# Nanobody mutations against a DUF3718 domain protein

The target was a DUF3718 domain-containing protein from unclassified Psychrosphaera, and the sequence may represent one domain of it. Its largely helical site posed a mixed chemical problem: a binder had to cover nonpolar side chains while accommodating acidic and basic ones nearby. Computation supplied every structure and every verdict on whether binding rose, fell or held; nothing was measured.

Target sequence: MKSVLTIVLLATMFAPTYVKANDGLAETICSYIEVDNKSRLRKVLKANNIRIRNIYDSVLCDGQTMLRFAITSEANSVGGFIVSKLPVVALNTPESNGKTLVQWADEFGHSASPVVAIARDRMGE

Starting nanobody (VHH): EVQLVESGGGLVQAGESLRLSCAASGSLSNFNWAGWYRQPPGKQREGVAAISARGGTSYAESVKGRFAISKANAKNTVYLQMNSLRPEDTAVYYCKVGLGDDDYWGQGTQVTVSS

Predicted starting complex, target first:
Amino acid sequence: MKSVLTIVLLATMFAPTYVKANDGLAETICSYIEVDNKSRLRKVLKANNIRIRNIYDSVLCDGQTMLRFAITSEANSVGGFIVSKLPVVALNTPESNGKTLVQWADEFGHSASPVVAIARDRMGE
Amino acid sequence: EVQLVESGGGLVQAGESLRLSCAASGSLSNFNWAGWYRQPPGKQREGVAAISARGGTSYAESVKGRFAISKANAKNTVYLQMNSLRPEDTAVYYCKVGLGDDDYWGQGTQVTVSS
């Protein structure tokens, strides 16, 4: 039977390949967020059989999570779409910097964003 | 095409209240969100408040506790209740809604708060 060491080596080799493939696709996704193009975003996700919830933690746009990038880009149509696709537990969970989306938005001057209003609705307030 | 018409602006004294209305030509229950923006004299337009389809709200820090956004789906109308008005609240106030893949703006209504 394959050793635990063999499984670890396969995982590390897959990680570099994953990063290269996702870099090109991630750039495409981020570009559609920046210009608030919900139709093209939906198309590229469907064509690649990708669900937002499965890539949210691994895709950064200009160093930000997809929702933070949507908010700073004032991309309300795409931002509303993305926030509707995440599980509620993800919205209630602090992101990599220790703040939830809503906490970050309040701290950094985005508290009036429609994306924040939708997030609060999904979080139950 | 959605048409938005704001009303309720005017000249008031500091400390007074105003209620802005935004009447939509389409069913408000179909909107993803609705919101209020303002453009103070000589400044860029800024977000004031937003409300989601199911009633979630968001507010700019400068208006929290003084302003309240609401909607009446049966009347296709979004409201902004503005209490304890200050001279720095002076601006043209715009309604905006998100529907489908598009956002729509109203024409704006002037609010002037004198000291």
């Amino acid at each position: 039977m394959k050793s635990v060491l063999t499984i670890v080596l396969l995982a590390t080799m897959f990680a570099p390949t994953y990063v290269k493939a996702n870099d090109g696709l991630a750039e495409t996704i981020c570009s559609y967020i920046e210009v608030d193009n919900k139709s093209r975003l939906r198309k590229v996700l469907k064509a690649n059989n990708i669900r937002i919830r499965n890539i949210y933690d691994s895709v950064l746009c200009d160093g930000q999570t997809m929702l933070r990038f949507a908010i700073t880009s004032e991309a309300n149509s795409v931002g509303g779409f993305i926030v509707s696709k995440l599980p509620v537990v993800a919205l209630n969970t602090p992101e990599s910097n220790g703040k939830t989306l809503v906490q970050w938005a309040d701290e950094f001057g985005h508290s009036a964003s429609p994306v924040v209003a939708i997030a609060r609705d999904r979080m139950g307030e | 095409e959605v048409q938005l018409v704001e009303s309720g602006g005017g000249l008031v004294q500091a400390g007074e209240s105003l209620r802005l209305s935004c009447a939509a030509s389409g069913s408000l229950s179909n909107f993803n969100w609705a919101g209020w923006y303002r453009q103070p004299p000589g400044k860029q337009r800024e977000g004031v408040a937003a409300i989601s389809a199911r009633g979630g709200t968001s507010y700019a820090e400068s208006v929290k506790g003084r302003f309240a956004i609401s909607k009446a789906n049966a009347k296709n109308t979004v409201y902004l209740q503005m209490n304890s008005l200050r001279p720095e609240d002076t601006a043209v106030y715009y309604c905006k809604v998100g529907l489908g893949d598009d956002d729509y703006w109203g024409q704006g209504t002037q609010v002037t708060v004198s000291s």

Numbering is sequential along each chain rather than by an antibody scheme. Residues belong to the nanobody unless marked as the target's. Each candidate was made from the running best, initially the starting nanobody.

## p.Trp33Val and p.Gly55Arg

Trp33 in CDR1 rested against target Asn76 and Pro114, while Gly55 in CDR2 grazed target Asp121. The pair was flagged as probably far looser than the running best. No reliable complex emerged. Removing the aromatic ring or crowding the glycine position could each have been responsible.

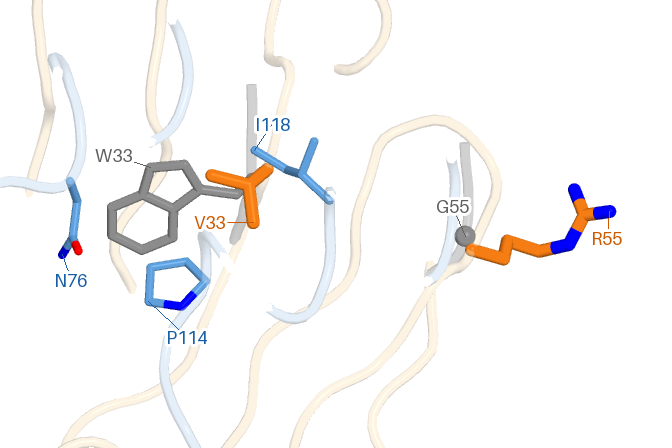
p.Trp33Val and p.Gly55Arg near target Asn76, Pro114 and Ile118, with old side chains gray, new ones orange and target residues blue. Here and below, any dashes link polar atoms that lie close in one sampled model; only those that persist from model to model count as bonds in the text.

## p.Ala53Lys and p.Gly56Ser

In CDR2, Ala53 had no stable contact, and Gly56 brushed target Ala117 and Asp121. The predicted consequence was strengthened binding, and this candidate became the running best. Ser56 lay against target Arg120 and Asp121 and hydrogen-bonded to the latter, as did Ser52, while Lys53 only skimmed it. A small hydroxyl group plausibly suited this acidic residue.

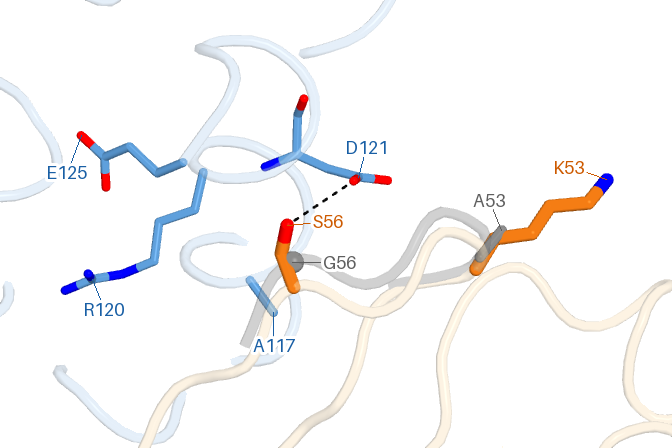
p.Gly56Ser and p.Ala53Lys beside target Ala117, Arg120, Asp121 and Glu125.

## p.Lys53Ala and p.Leu99Val

Lys53 lightly touched target Asp121, and Leu99 in CDR3 had no steady partner. The variant's computed binding paralleled the running best, which was retained. Ala53 kept the faint contact and Val99 found none. Lysine thus seemed dispensable, pointing to Ser56 as the source of the preceding gain.

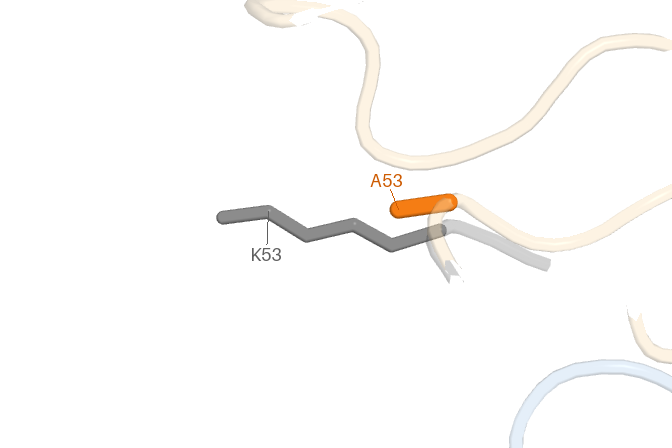
p.Lys53Ala, with no target residue close enough to be drawn.

## p.Ser56Tyr and p.Asp103Arg

Ser56 hydrogen-bonded to target Asp121, while Asp103 in CDR3 sat near the like-charged target Asp36. This candidate was flagged as probably looser and was dropped. Tyr56 reached target Gly124 but lost the hydrogen bond, and Arg103 only grazed target Val35. Arg54 gained a salt bridge to target Asp121, whereas those from Lys64 to target Asp106 and Asp101 to target Lys38 disappeared. The polar losses may have outweighed the gains.

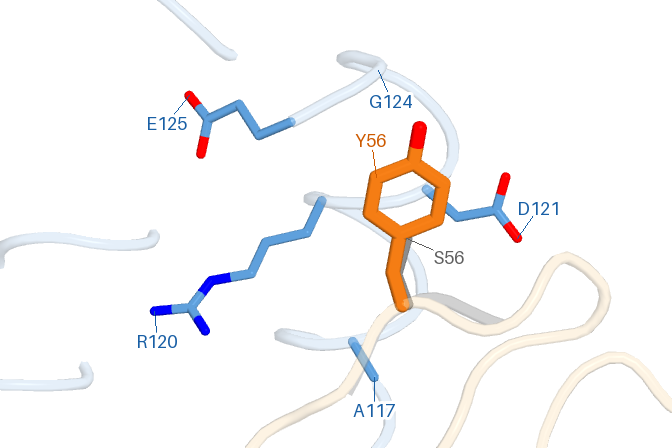
p.Ser56Tyr among target Arg120, Asp121, Gly124 and Glu125.

## p.Trp33Phe and p.Asp103Ser

Trp33 covered target Asn76, Pro114 and Ile118, and Asp103 remained near target Asp36. The modelled consequence was greatly weakened binding, so neither mutation was kept. Phe33 retained the same partners, and Ser103 had none. The contacts did not explain the drop.

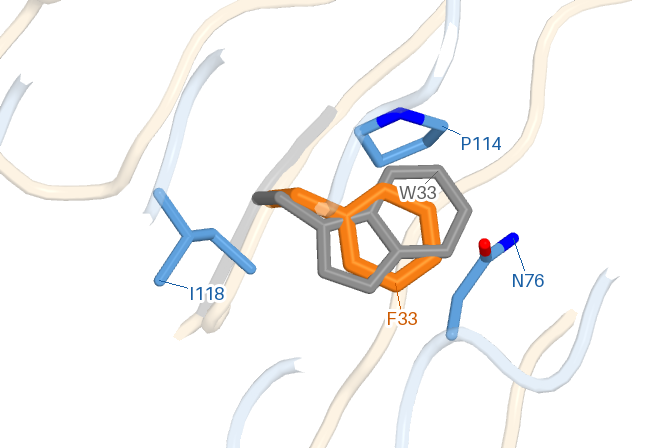
p.Trp33Phe against target Asn76, Pro114 and Ile118.

## p.Phe31Ala, p.Asn32Ile, p.Trp33Phe and p.Ser58Ala

In CDR1, Phe31 had no stable contact, Asn32 brushed target Ile118, and Trp33 covered target Asn76, Pro114 and Ile118. Ser58 in CDR2 lay on target Ala112, Val116 and Ala117 and hydrogen-bonded to the backbone of target Ser113. The variant's predicted binding outperformed the running best, and all four mutations were carried forward.

Ala31 made no contact, Ile32 skimmed target Asn76, Ser77 and Ile118, and Phe33 held target Asn76 and Pro114. Ala58 kept its nonpolar neighbours without the hydrogen bond, and the Lys64 salt bridge vanished. A better nonpolar fit was possible, but no single mutation could be credited.

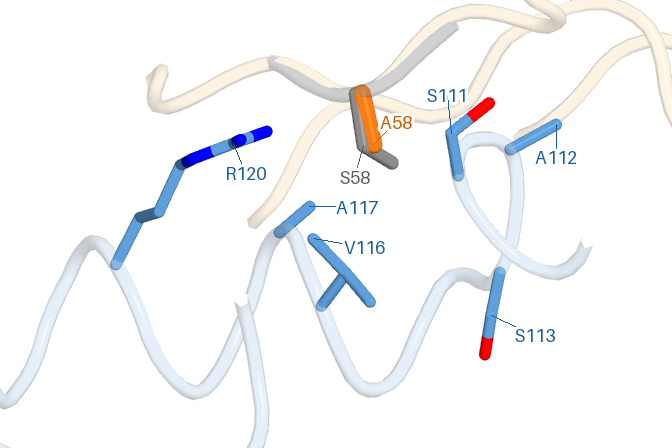
p.Ser58Ala beside target Ala112, Ser113, Val116 and Ala117.

## p.Arg54Glu and p.Asp101Ser

Arg54 in CDR2 met target Asp121, partly through a backbone hydrogen bond, and Asp101 in CDR3 formed a salt bridge with target Lys38. The pair was flagged as probably looser and was discarded. Glu54 set an acid against target Asp121, while Ser101 merely grazed target Ser77. Both changes plausibly worsened the charge match.

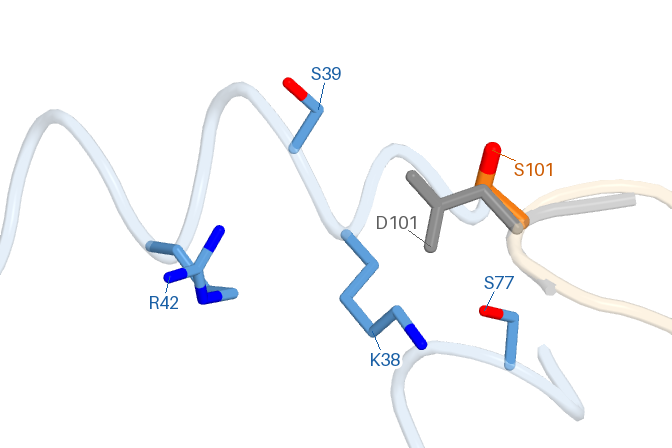
p.Asp101Ser near target Lys38, Ser39, Arg42 and Ser77.

## p.Tyr59Phe and p.Asp101Glu

Tyr59 in CDR2 bonded to target Ser111 through its backbone, and Asp101 paired with target Lys38. The computed consequence was preserved binding, leaving the running best unchanged. Phe59 kept the backbone bonds, which needed no ring hydroxyl. Glu101 lacked the salt bridge but still contacted target Lys38 and hydrogen-bonded to the backbone of target Ser39, perhaps compensating.

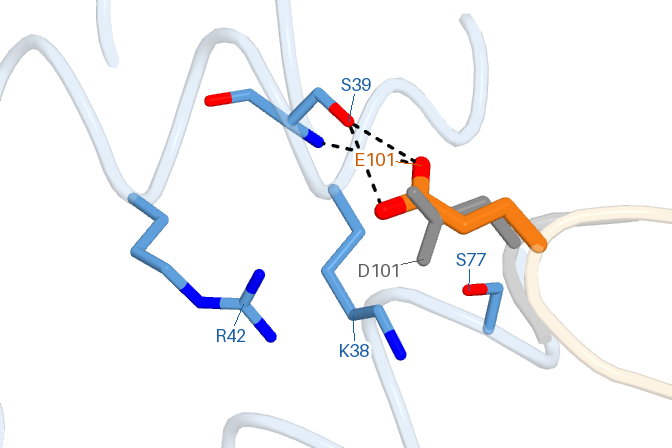
p.Asp101Glu near target Lys38, Ser39 and Arg42.

## p.Lys53Leu, p.Ala58Phe, p.Gly100Ala and p.Asp103Glu

Lys53 skimmed target Asp121, and Ala58 sat against target Ala112, Val116 and Ala117. In CDR3, Gly100 brushed target Lys38 and Ser77, and Asp103 neighboured target Asp36. The variant was predicted to underperform the running best severely and was dropped. Its placement was uncertain. A ring in the snug alanine site was a plausible culprit, although not an isolated one.

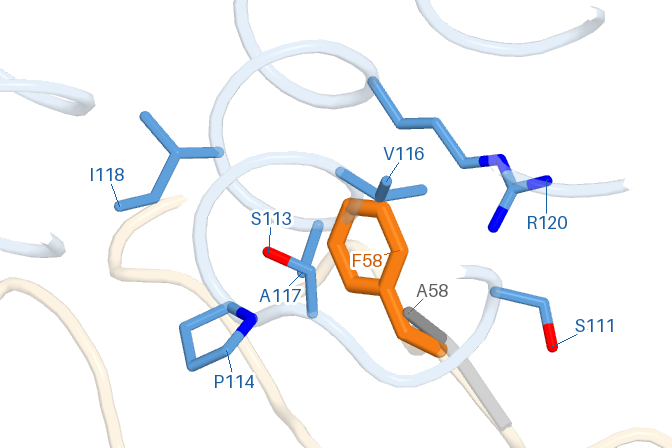
p.Ala58Phe laid onto the earlier design's pose, near target Ser113, Val116, Ala117 and Arg120.

## p.Ser56Arg and p.Asp101Thr

Ser56 hydrogen-bonded to target Asp121, and Asp101 paired with target Lys38. This candidate was flagged as probably much looser and was set aside. Arg56 reached the backbone of target Glu125 but gave up the bonds to target Asp121, while Thr101 only brushed target Ser77. Losing both polar anchors likely accounted for the decline.

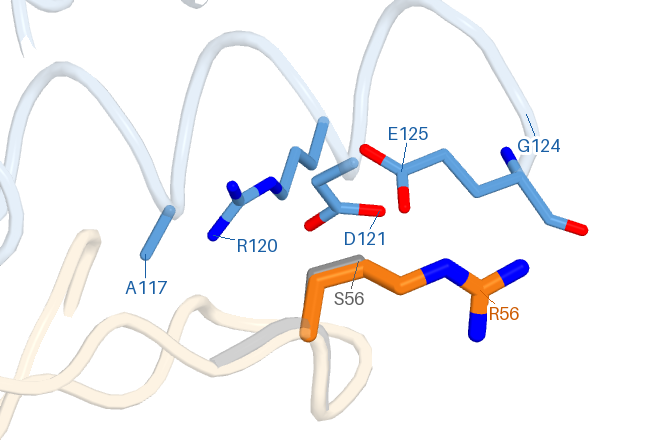
p.Ser56Arg beside target Arg120, Asp121 and Glu125.

## p.Phe33Arg and p.Thr57Ser

Phe33 rested on target Asn76 and Pro114, and the backbone of Thr57 in CDR2 bonded to target Arg120. The predicted consequence was sharply weakened binding, so the running best stood. No dependable binding mode was found. Putting a charge over the nonpolar proline seemed the likelier cause.

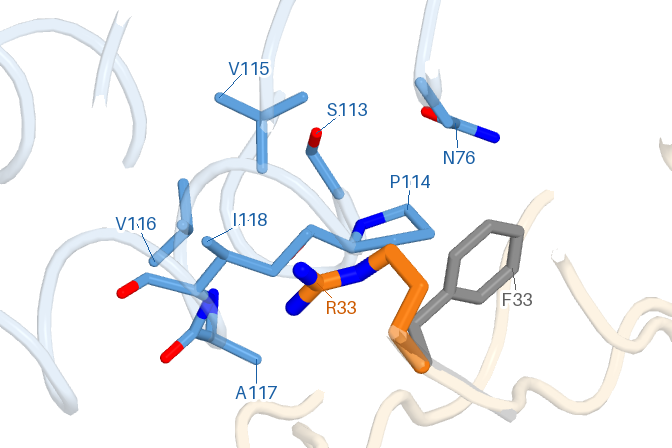
p.Phe33Arg laid onto the earlier design's pose, near target Asn76, Pro114 and Ile118.

## p.Ser29Ala and p.Ser52Ala

Ser29 in CDR1 had no steady partner, while Ser52 in CDR2 lay against target Ala117 and Ile118 and hydrogen-bonded to target Asp121. The variant's modelled binding outperformed the running best, and both mutations were adopted.

Ala29 still made no contact, and Ala52 nestled against all of the serine's partners. The backbones of Lys53 and Gly55 now bonded to target Asp121, and Phe33 regained target Ile118. Removing the hydroxyl may have let the loop settle around the aspartate, though a contribution from Ala29 was not excluded.

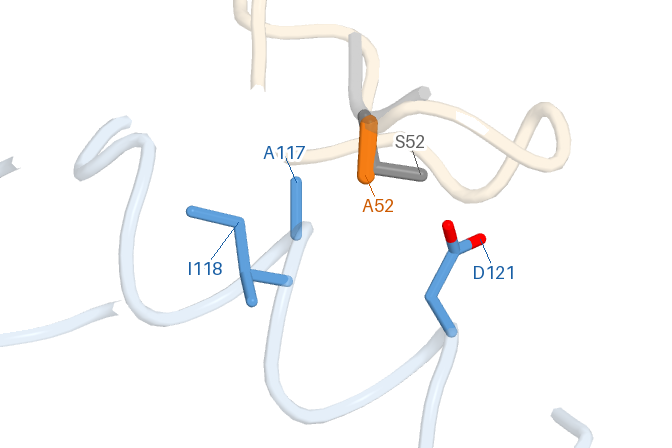
p.Ser52Ala against target Ala117, Ile118 and Asp121.

## p.Ser56Arg and p.Thr57Ala

Ser56 engaged target Asp121 through side chain and backbone, and the Thr57 backbone bonded to target Arg120. The pair was flagged as probably looser and was not kept. Backbone bonds survived at both positions, but the serine's side-chain bonds were gone. Phe33 also lost target Ile118, and Asp103 lost a hydrogen bond to target Asn76. Opposite charge apparently could not replace a well-placed hydroxyl.

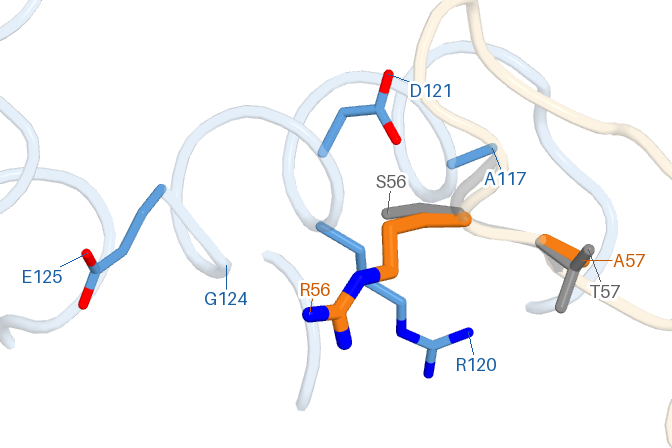
p.Ser56Arg and p.Thr57Ala near target Arg120, Asp121 and Glu125.

## p.Phe33Pro, p.Ala50Pro, p.Gly55Leu and p.Asp103Glu

Phe33 covered target Asn76, Pro114 and Ile118, with Ala50 in CDR2 also on target Pro114. Gly55 bonded to target Asp121, and Asp103 to target Asn76. The computed consequence was greatly weakened binding, and the candidate was abandoned. It could not be placed reliably. The prolines and the loss of glycine may have distorted the binding surface.

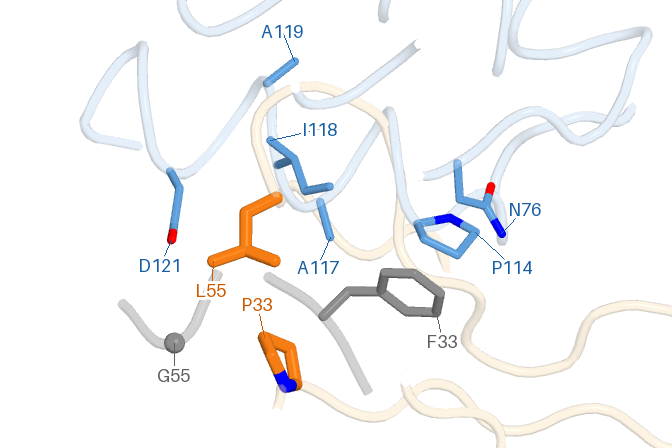
p.Phe33Pro and p.Gly55Leu laid onto the earlier design's pose, near target Asn76, Pro114, Ile118 and Asp121.

## p.Ile51Asp and p.Tyr59Trp

Ile51 in CDR2 grazed target Ala117, and the Tyr59 backbone bonded to target Ser111. The variant's predicted binding fell far short of the running best, which stayed. No trustworthy complex resulted. Ile51 typically faces a nanobody's core, where a charge would be disruptive, but the larger ring might also have interfered.

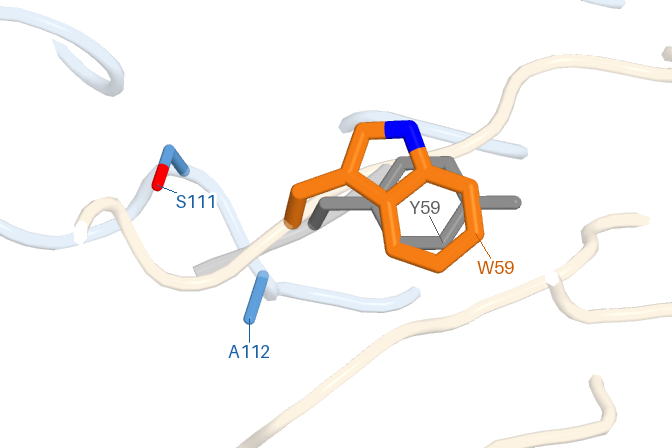
p.Tyr59Trp laid onto the earlier design's pose, beside target Ser111 and Ala112.

## p.Phe33Trp and p.Ala58Ser

Phe33 covered target Asn76, Pro114 and Ile118, while Ala58 met target Ala112, Val116 and Ala117. These reversions were flagged as probably indistinguishable from the running best and were not adopted. Both kept their partners, and Ser58 added hydrogen bonds to the backbone of target Ala112 and Ser113, while Asp103 lost its bond to target Asn76. Either aromatic ring and either small residue thus seemed acceptable.

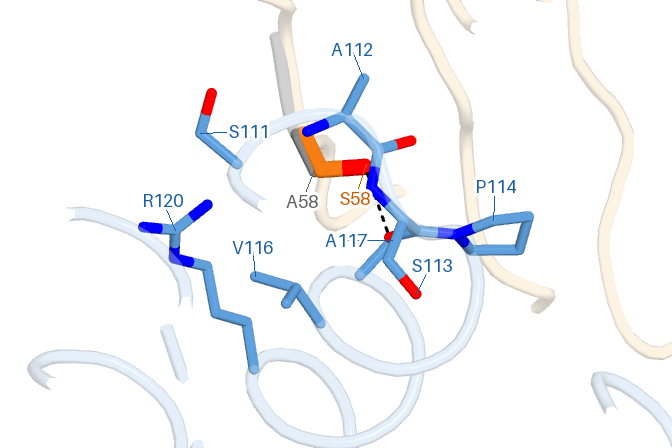
p.Ala58Ser beside target Ala112, Ser113, Val116 and Ala117.

## p.Ile51Leu and p.Ser56Ile

Ile51 brushed target Ala117, and Ser56 hydrogen-bonded to target Asp121. The modelled consequence was severely weakened binding, so both mutations were discarded. The arrangement of the complex was unresolved. Isoleucine at 56 offered the aspartate no side-chain donor, a likely penalty, although Leu51 might also have shifted the loop.

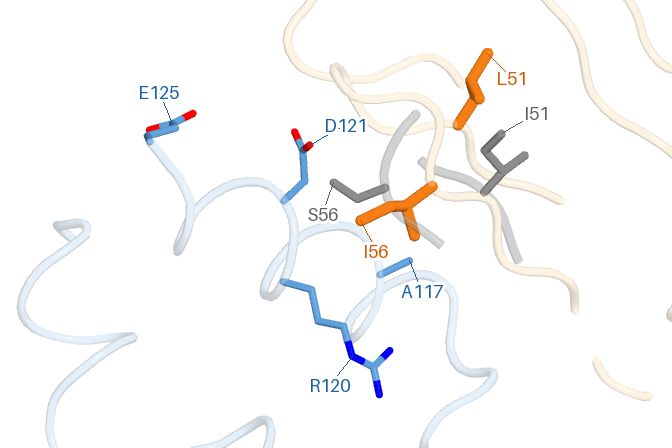
p.Ser56Ile and p.Ile51Leu near target Ala117, Arg120 and Asp121.

## The overall best design and what the target favored

The candidate that added p.Ser29Ala and p.Ser52Ala was best overall, with a confidently modelled interface and far better predicted binding than the start. It also carried p.Phe31Ala, p.Asn32Ile, p.Trp33Phe, p.Ala53Lys, p.Gly56Ser and p.Ser58Ala.

Final sequence: EVQLVESGGGLVQAGESLRLSCAASGSLANAIFAGWYRQPPGKQREGVAAIAKRGSTAYAESVKGRFAISKANAKNTVYLQMNSLRPEDTAVYYCKVGLGDDDYWGQGTQVTVSS

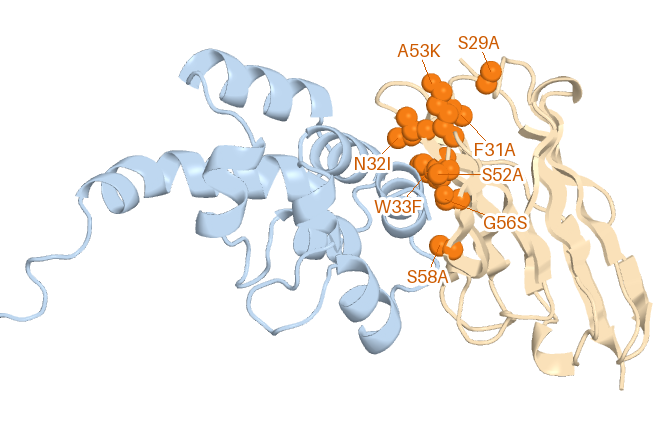
The whole final complex, with the target pale blue, the binder pale orange and side chains that differ from the start as orange spheres.

The predictions favored a compact CDR2 wrapped around target Asp121, with Ser56 supplying a hydroxyl and residues 53 to 56 supplying backbone hydrogen bonds. Backbone bonds from residues 57 and 59 extended the interface to target Arg120 and Ser111. The nonpolar patch from target Pro114 to Ile118 suited Phe or Trp at 33, alanine at 50 and 52, and Ala or Ser at 58. Near target Lys38, either acidic residue served at 101.

The predictions disfavored candidates with bulky residues at 55, 56 or 58, a nonaromatic residue at 33, a neutral one at 101, or replacements for Ile51 or Asp103, despite the latter's like-charged neighbour. Because mutations were always combined, these cautions remained inferences about individual positions.